# Mutating a nanobody against an ArnR1-like protein

The target is an ArnR1-like winged helix-turn-helix domain-containing protein from Archaeoglobaceae.

Target sequence: MEKVKMYKSVTHYGSFKILCILANQPARFTEIMFKSELSPSVLNKLLKDLMSLDILAKDGNNKYYLTKKGERILELLLQLYDSI

Starting nanobody, numbered sequentially along its chain: EVQLVESGGGLVQPGRSLTLSCAASGFTGGYNVRGWYRQAPGKQRELVALIILRYPKYADSVKGRFTISRDNAKNSIYLQMNSLRPEDTALYYCAKLNLFGLSFFSDDDAYWGQGTQVTVSS

In silico complex, binder last:
């Protein structure tokens, strides 16, 4: 998998929104779509990419949640956000 | 139902320390934005510290003196307050921030505890 493509997905503004939403609590696809205001196609692509990187996972109730790696990635993104 | 219970407030002399605690129920730990706010008489409620996962943020007035921390097993956050000053006197509230999109730093949708009084005087 091309690292540049995955870096683009991780740094996408939509991914930042997804991670912030899931930091609050685990959520299903439709809740993430509503809160993020992402189109279904963009959201599905970002979720797929973030899952393939083990940044998030899905539980037995179809709720997405942050993995430990996902928590570290979000903390880095927050530091970047605060530095601007 | 989210419930937040603060404890650890009291009357202390300037230069001393206190640790505030906030136990929470009604939401899953580990994925929340938690924080401490304070309100002095006649003033607006102001942010003291936030913790987003493990990432802390502090008001400039408390940097270097206060430390926020969390214990997910106890679903609790803490505020270690060192080198207390009379201007730290306030009612301290813990908060769980409810996020919508990019507004997770807003206090408009927060859940609040009842508050614990901290008084710093000679």
């Amino acid at each position: 998998m091309e690292k540049v493509k995955m870096y683009k997905s991780v740094t996408h503004y939509g991914s930042f929104k997804i991670l912030c939403i899931l930091a609050n609590q685990p959520a299903r696809f439709t809740e993430i779509m509503f809160k993020s205001e992402l189109s279904p196609s963009v959201l599905n692509k970002l979720l797929k990419d973030l899952m393939s990187l083990d940044i998030l996972a899905k539980d037995g109730n179809n709720k997405y949640y942050l993995t430990k790696k996902g928590e570290r990635i979000l903390e880095l993104l927050l530091q970047l956000y605060d530095s601007i | 139902e989210v419930q937040l219970v603060e404890s650890g407030g009291g009357l202390v002399q300037p230069g001393r320390s206190l640790t505030l605690s906030c136990a929470a129920s009604g939401f899953t730990g580990g994925y929340n934005v938690r924080g401490w706010y304070r309100q002095a008489p006649g003033k607006q409620r102001e942010l003291v510290a936030l913790i987003i996962l493990r990432y802390p943020k502090y008001a400039d007035s408390v940097k270097g003196r206060f430390t926020i921390s969390r214990d997910n097993a106890k679903n609790s956050i803490y505020l270690q307050m060192n080198s207390l000053r009379p201007e730290d006197t306030a009612l301290y509230y813990c908060a769980k921030l409810n996020l919508f999109g990019l507004s997770f730093f807003s206090d408009d949708d927060a859940y609040w505890g009842q508050g614990t009084q901290v008084t710093v005087s000679s």

All structures and outcomes here are computed predictions rather than measurements, so real binding may differ.

1. If the nanobody took on Y55N and L102Q, would binding suffer? Yes, it is predicted to, and the starting design remains the parent. In the binder's CDR2, Y55 lies against target L78, Q79 and D82 and hydrogen-bonds to D82, while L102 in CDR3 meets target Y13 and F16. The polar replacements may suit these partly greasy surfaces less well, but the mutant cannot be placed reliably.

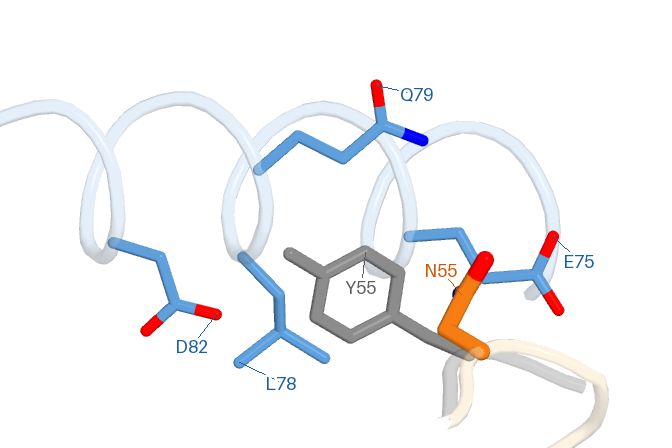
Y55N overlaid on the parent's pose, with the old side chain gray, the new one orange and target E75, L78, Q79 and D82 blue. The close-ups each come from a single predicted structure, whose polar contacts are dashed; the description keeps to bonds found in a majority of the models.

2. Were the binder to carry N32R and L102P, how would it fare? Likely far better, and this design becomes the parent. In CDR1, R32 trades a backbone hydrogen bond with target A23 for packing there and a salt bridge to target E71. P102 keeps target Y13 and F16 and adds Y81, though binder L53 and F104 lose some packing. Both the charge pair and a rigid ring among aromatics could help, and their contributions cannot be separated here.

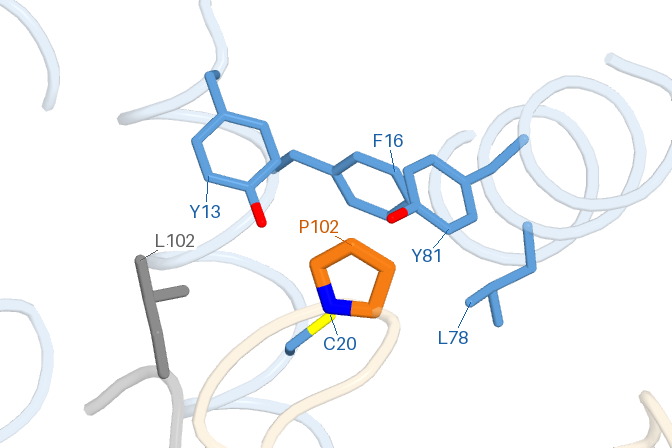
L102P among target Y13, F16 and Y81, with the old binder overlaid on the new pose.

3. What's the likely effect of R32D? A large predicted loss in binding, so R32 stays. The arginine touches target A23 and pairs with E71, whereas the aspartate design finds no convincing placement. Putting a negative charge near that glutamate probably turns attraction into repulsion.

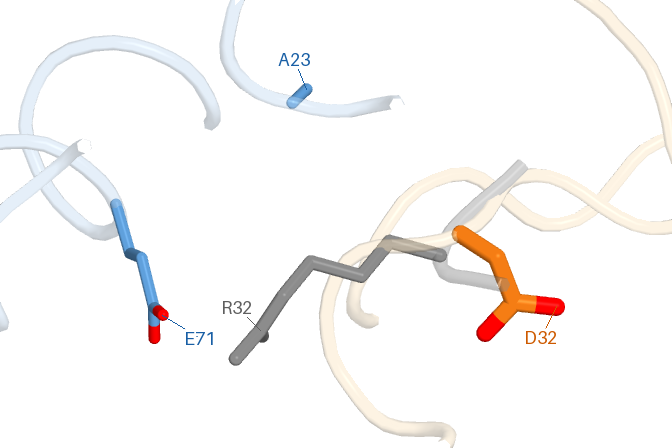
R32D beside target A23 and E71.

4. If F100V were made, would binding suffer? No, predicted binding actually improves, and V100 is carried forward in the new parent. Both side chains rest against target K35 from CDR3, so the contacts alone don't explain the gain. Compact valine may simply fit more easily beside the lysine's hydrocarbon stem.

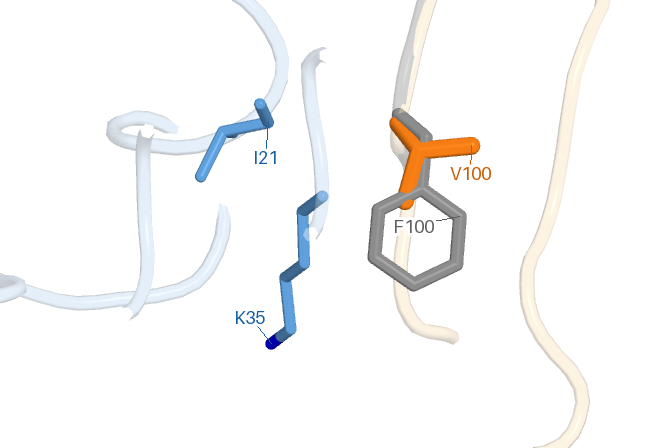
F100V near target I21 and K35.

5. How would a binder carrying L53F compare with the parent? Likely worse. In CDR2, L53 sits against target A23 and E71, and phenylalanine keeps both while reaching L66. Elsewhere, binder N98 gains packing with target N24, but V100 loses target K35. The larger ring may shift the binder enough to outweigh its extra contact.

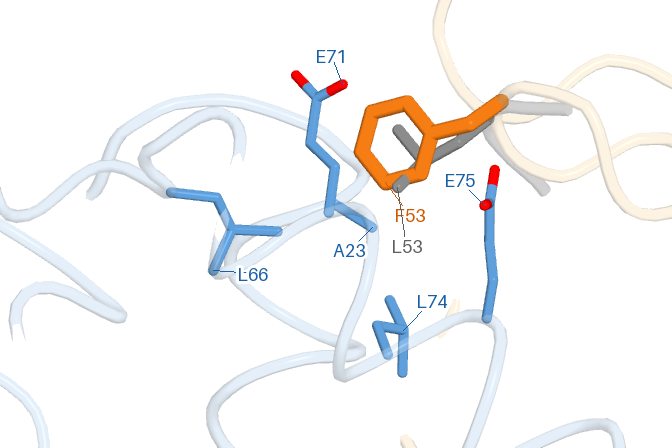
L53F with target A23, L66, E71, L74 and E75.

6. What are R54L and L97F likely to do together? Weaken predicted binding. In CDR2, L54 keeps the backbone hydrogen bond to target E75 but cannot form arginine's salt bridge with it. Binder position 97, in CDR3, only grazes target N24 before and after, and V100 comes away from target K35. Either mutation could be responsible.

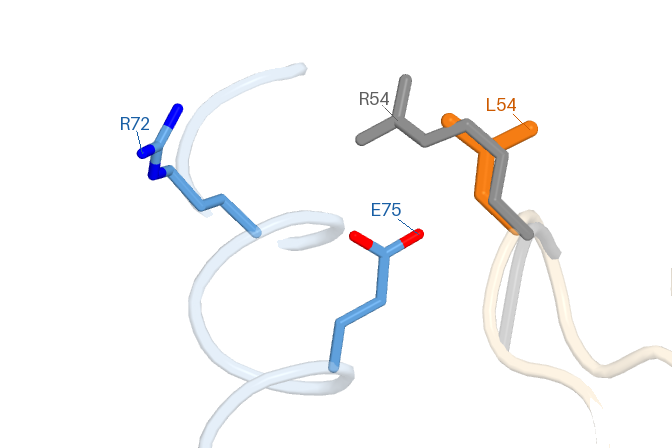
R54L near target R72 and E75.

7. Would binding suffer with R54S and Y55L? Yes, it is expected to. S54 replaces the salt bridge to target E75 with a hydrogen bond and keeps the backbone one. L55 still covers target L78 and Q79 but gives up all contact with D82. Polar interactions change at both positions, and added packing between binder R32 and target A23 apparently does not compensate.

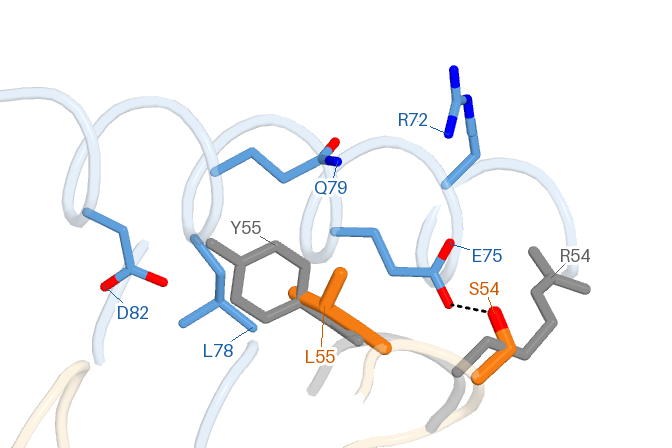
R54S and Y55L facing target E75, L78, Q79 and D82.

8. Were the binder to carry R54S alone, how would it fare? Likely on par with the parent, which is retained. Serine again hydrogen-bonds to target E75 through both side chain and backbone, while binder D109 comes near the like-charged target E31. The salt bridge looks replaceable, which points to Y55L as the costly mutation in the previous design.

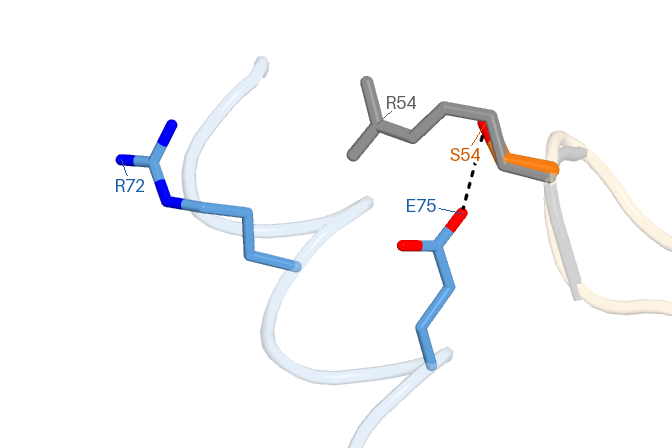
R54S beside target R72 and E75.

9. What's the likely effect of L53R with K96M? A large loss in predicted binding. R53 leaves target A23 and forms a salt bridge with E71, while binder R32 loses its own bridge to that glutamate. Binder V33 also loses target A23 and N24, though Y31 picks up A23, and M96 in CDR3 drops a faint contact with target Q25. The two arginines may be competing for one acidic partner, although K96M could contribute.

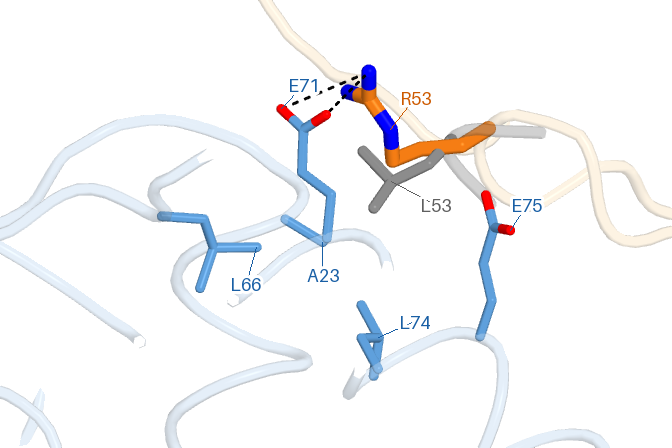
L53R with target A23, L66, E71, L74 and E75.

10. If L53D and G101L were made, would binding suffer? Yes, severely, according to the prediction, which yields no dependable pose. Aspartate would bring a negative charge to where L53 meets target A23 and E71. Leucine would add bulk in CDR3, where G101 just brushes target K17 and C20. Repulsion and crowding are both plausible causes.

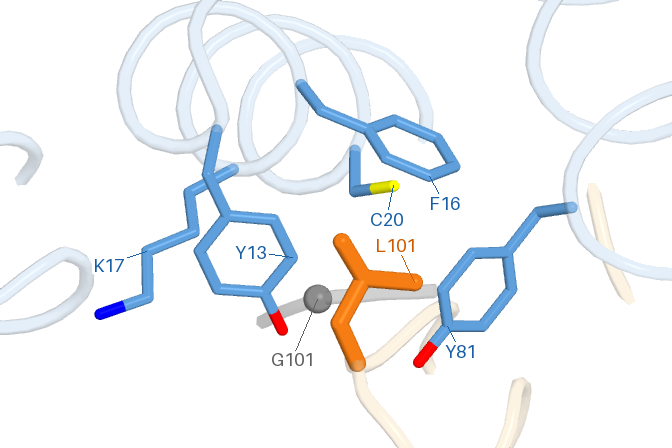
G101L near target Y13, F16, K17, C20 and Y81.

11. How would the binder fare with only Y55L? Likely worse than the parent. Leucine preserves the packing against target L78 and Q79 but loses both the packing and the hydrogen bond at D82. Binder R32 gains target A23, and V100 loses target K35. With the mutation isolated, tyrosine's reach and hydroxyl group appear to offer something a plain hydrophobic side chain cannot.

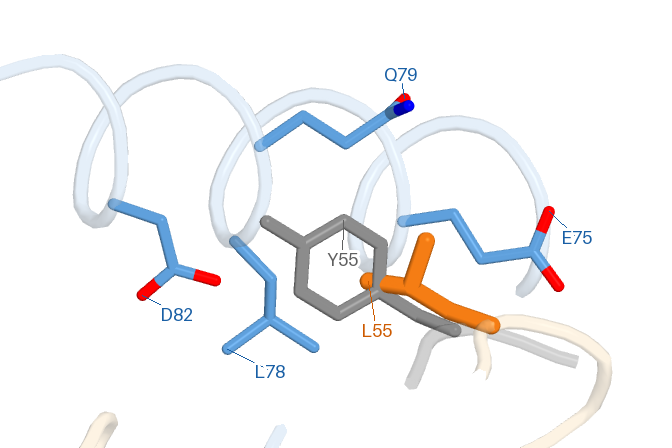
Y55L facing target E75, L78, Q79 and D82.

12. What should we expect from I52G and Y55H? A steep drop in predicted binding. In the parent, I52 and Y55 both lean on target L78 from CDR2, and Y55 also engages Q79 and D82. Glycine removes one side chain and histidine makes the other shorter and more polar, probably uncovering L78. No trustworthy pose is available to confirm this.

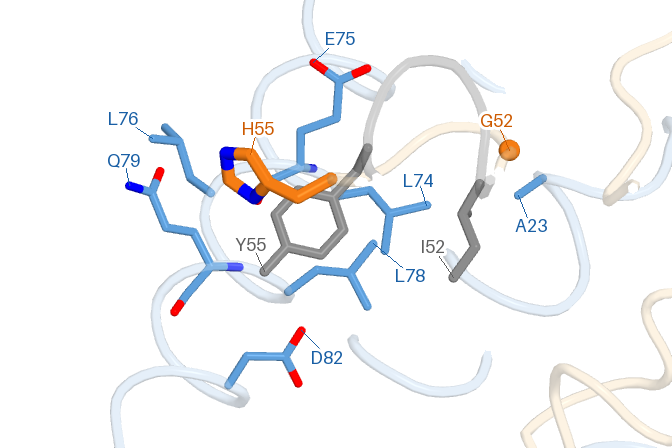
I52G and Y55H overlaid on the parent's pose, near target L78, Q79 and D82.

13. Would V33Y together with R54G hurt binding? Yes, the predicted loss is large. In CDR1, Y33 keeps valine's contacts with target A23 and N24, and adds packing against C20 and a hydrogen bond to its backbone. G54 holds target E75 only through the backbone, and V100 loses target K35. The tyrosine may wedge the binder out of position, or the glycine may loosen CDR2.

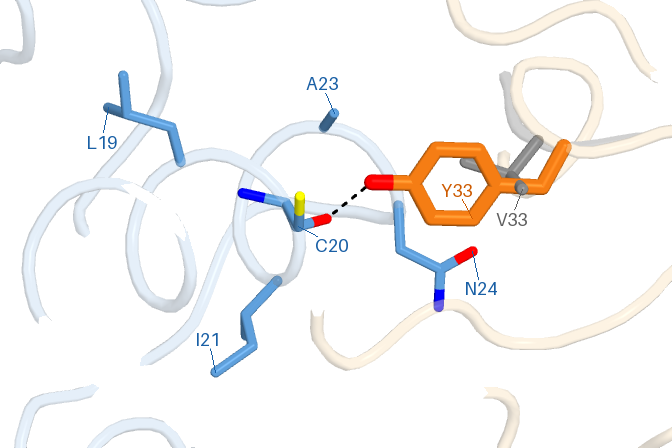
V33Y beside target L19, C20, I21, A23 and N24.

14. Were the binder to carry V100A and G101A, how would it compare? Likely far worse than the parent. A100 no longer holds target K35 or any other steady partner. A101 skims target Y13 and C20, where glycine skimmed K17 and C20. The lost packing may matter, or CDR3 may need a backbone shape that glycine adopts more easily.

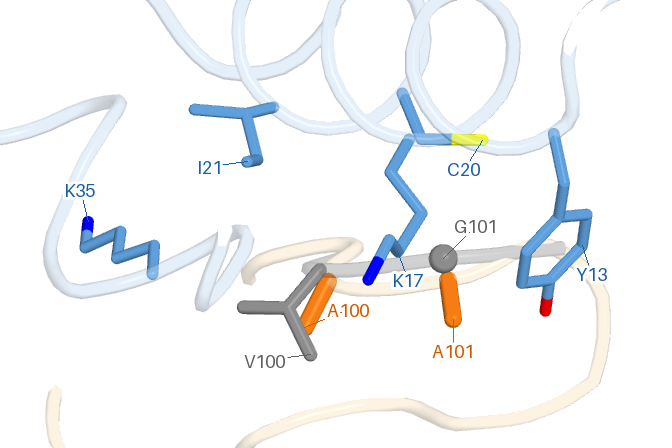
V100A and G101A near target Y13, K17, C20, I21 and K35.

15. What's the likely effect of L99Y and D109R? Likely a loss in binding. In CDR3, L99 nestles against target C20 and makes a backbone hydrogen bond to N24, whereas tyrosine only brushes C20, I21 and N24. R109 loses aspartate's marginal contact with target K35, and binder Y31 gains target Q25. A poor fit for the larger ring seems plausible, but the charge reversal cannot be excluded.

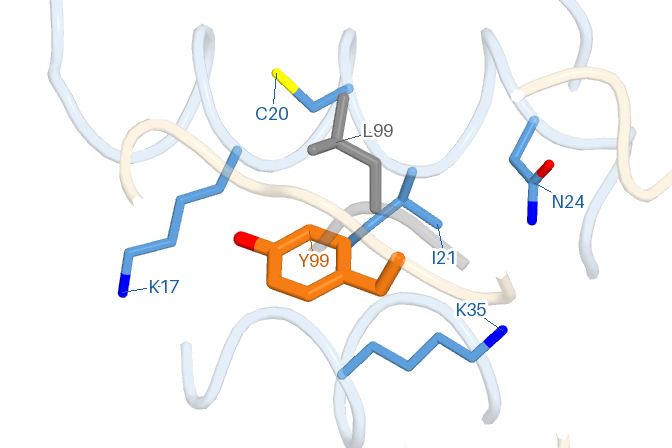
L99Y with target K17, C20, I21, N24 and K35.

16. If P102F were made, would binding suffer? Yes, predicted binding falls sharply. Phenylalanine touches the same target aromatics as proline, Y13, F16 and Y81, while nearby binder V100 slips off target K35. Reaching this patch is evidently not enough, and proline's small size or its constraint on the backbone may be what positions the loop.

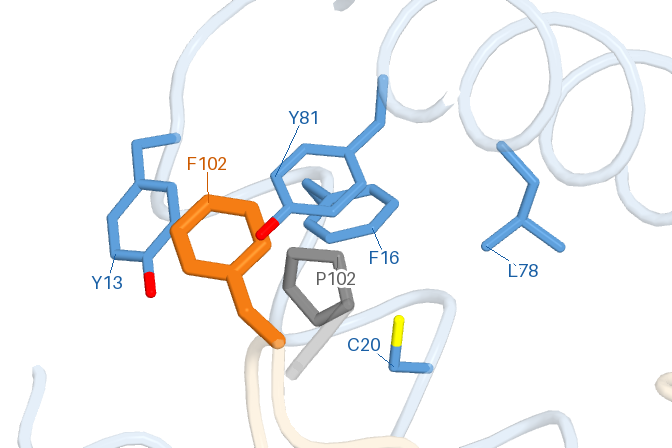
P102F among target Y13, F16, C20, L78 and Y81.

17. How would a binder with L99D fare against the parent? Likely worse. Aspartate gives up target C20 and the backbone hydrogen bond to N24, and lies against K35 instead. Contacts shift along CDR3: binder L97 and F104 gain target N24 and F16, respectively, while V100 and P102 lose target K35 and Y81. A charged group probably sits poorly in leucine's nonpolar spot.

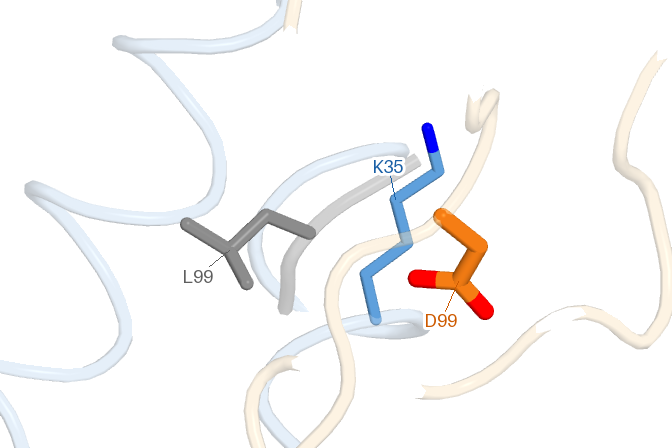
L99D near target K35, with the old binder overlaid on the new pose.

18. What are N98E and A110P likely to do? Leave predicted binding about the same, so the parent stands. In CDR3, E98 exchanges a hydrogen bond to target N24 for a salt bridge with K35, but also approaches the negatively charged target E31. Binder V100 loses target K35, and position 110 has no lasting target contact either way. The gains and costs may cancel.

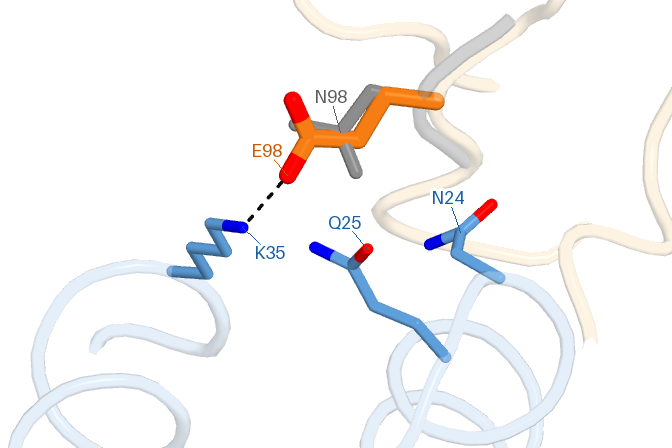
N98E with target N24, Q25 and K35.

19. Would binding suffer with L99I? No, it is predicted to hold steady, and the parent is kept. Isoleucine preserves the packing against target C20 and the backbone hydrogen bond to N24, while binder N98 adds packing on that same asparagine. This position seems to accept an aliphatic side chain of the same size despite different branching.

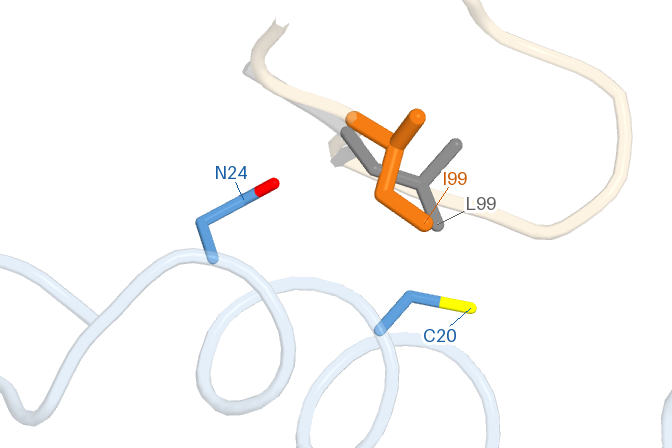
L99I beside target C20 and N24.

The best design overall is design 4, which carries N32R, F100V and L102P. It is predicted to bind far better than the starting nanobody, with moderate confidence in the modelled interface.

Final sequence: EVQLVESGGGLVQPGRSLTLSCAASGFTGGYRVRGWYRQAPGKQRELVALIILRYPKYADSVKGRFTISRDNAKNSIYLQMNSLRPEDTALYYCAKLNLVGPSFFSDDDAYWGQGTQVTVSS

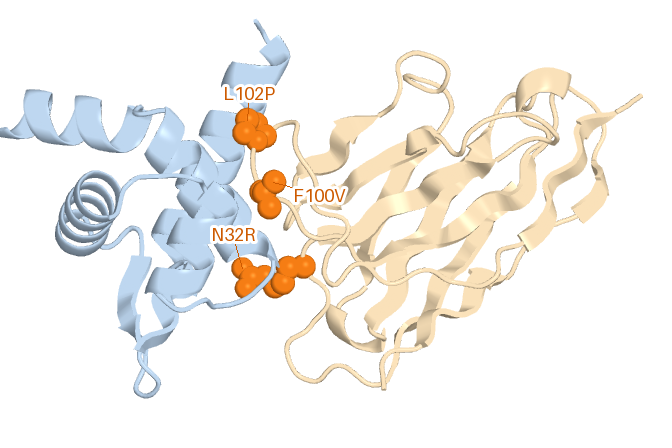
The final complex, with the target pale blue, the binder pale orange and the side chains changed by N32R, F100V and L102P as orange spheres.

So what does this target want from a binder? Along its acidic helical face, the predictions favor a mix of charge pairing and hydrophobic cover. Binder R32 pairs with target E71, and binder K57, never mutated here, pairs with D82. Binder I52 and Y55 cover target L78, with the tyrosine also hydrogen-bonding to D82. Position 54 holds target E75 through its backbone and accepts either arginine or serine. Around target A23, the favored design keeps modest aliphatic side chains, V33 and L53.

In CDR3, the predictions favor compact nonpolar residues: leucine or isoleucine at 99 against target C20, valine at 100 against target K35, and proline at 102 against target Y13, F16 and Y81. Glycine is the safer choice at 101, although its replacements appear only alongside other mutations.

The predictions argue against acidic residues at binder positions 32 and 99, phenylalanine at 53, 100 and 102, and leucine at 55. Designs with either charge at 53 also fare poorly, though each carries a second mutation. Finally, new contacts alone are a poor guide, since several designs gain them locally, lose others elsewhere and end up with weaker predicted binding.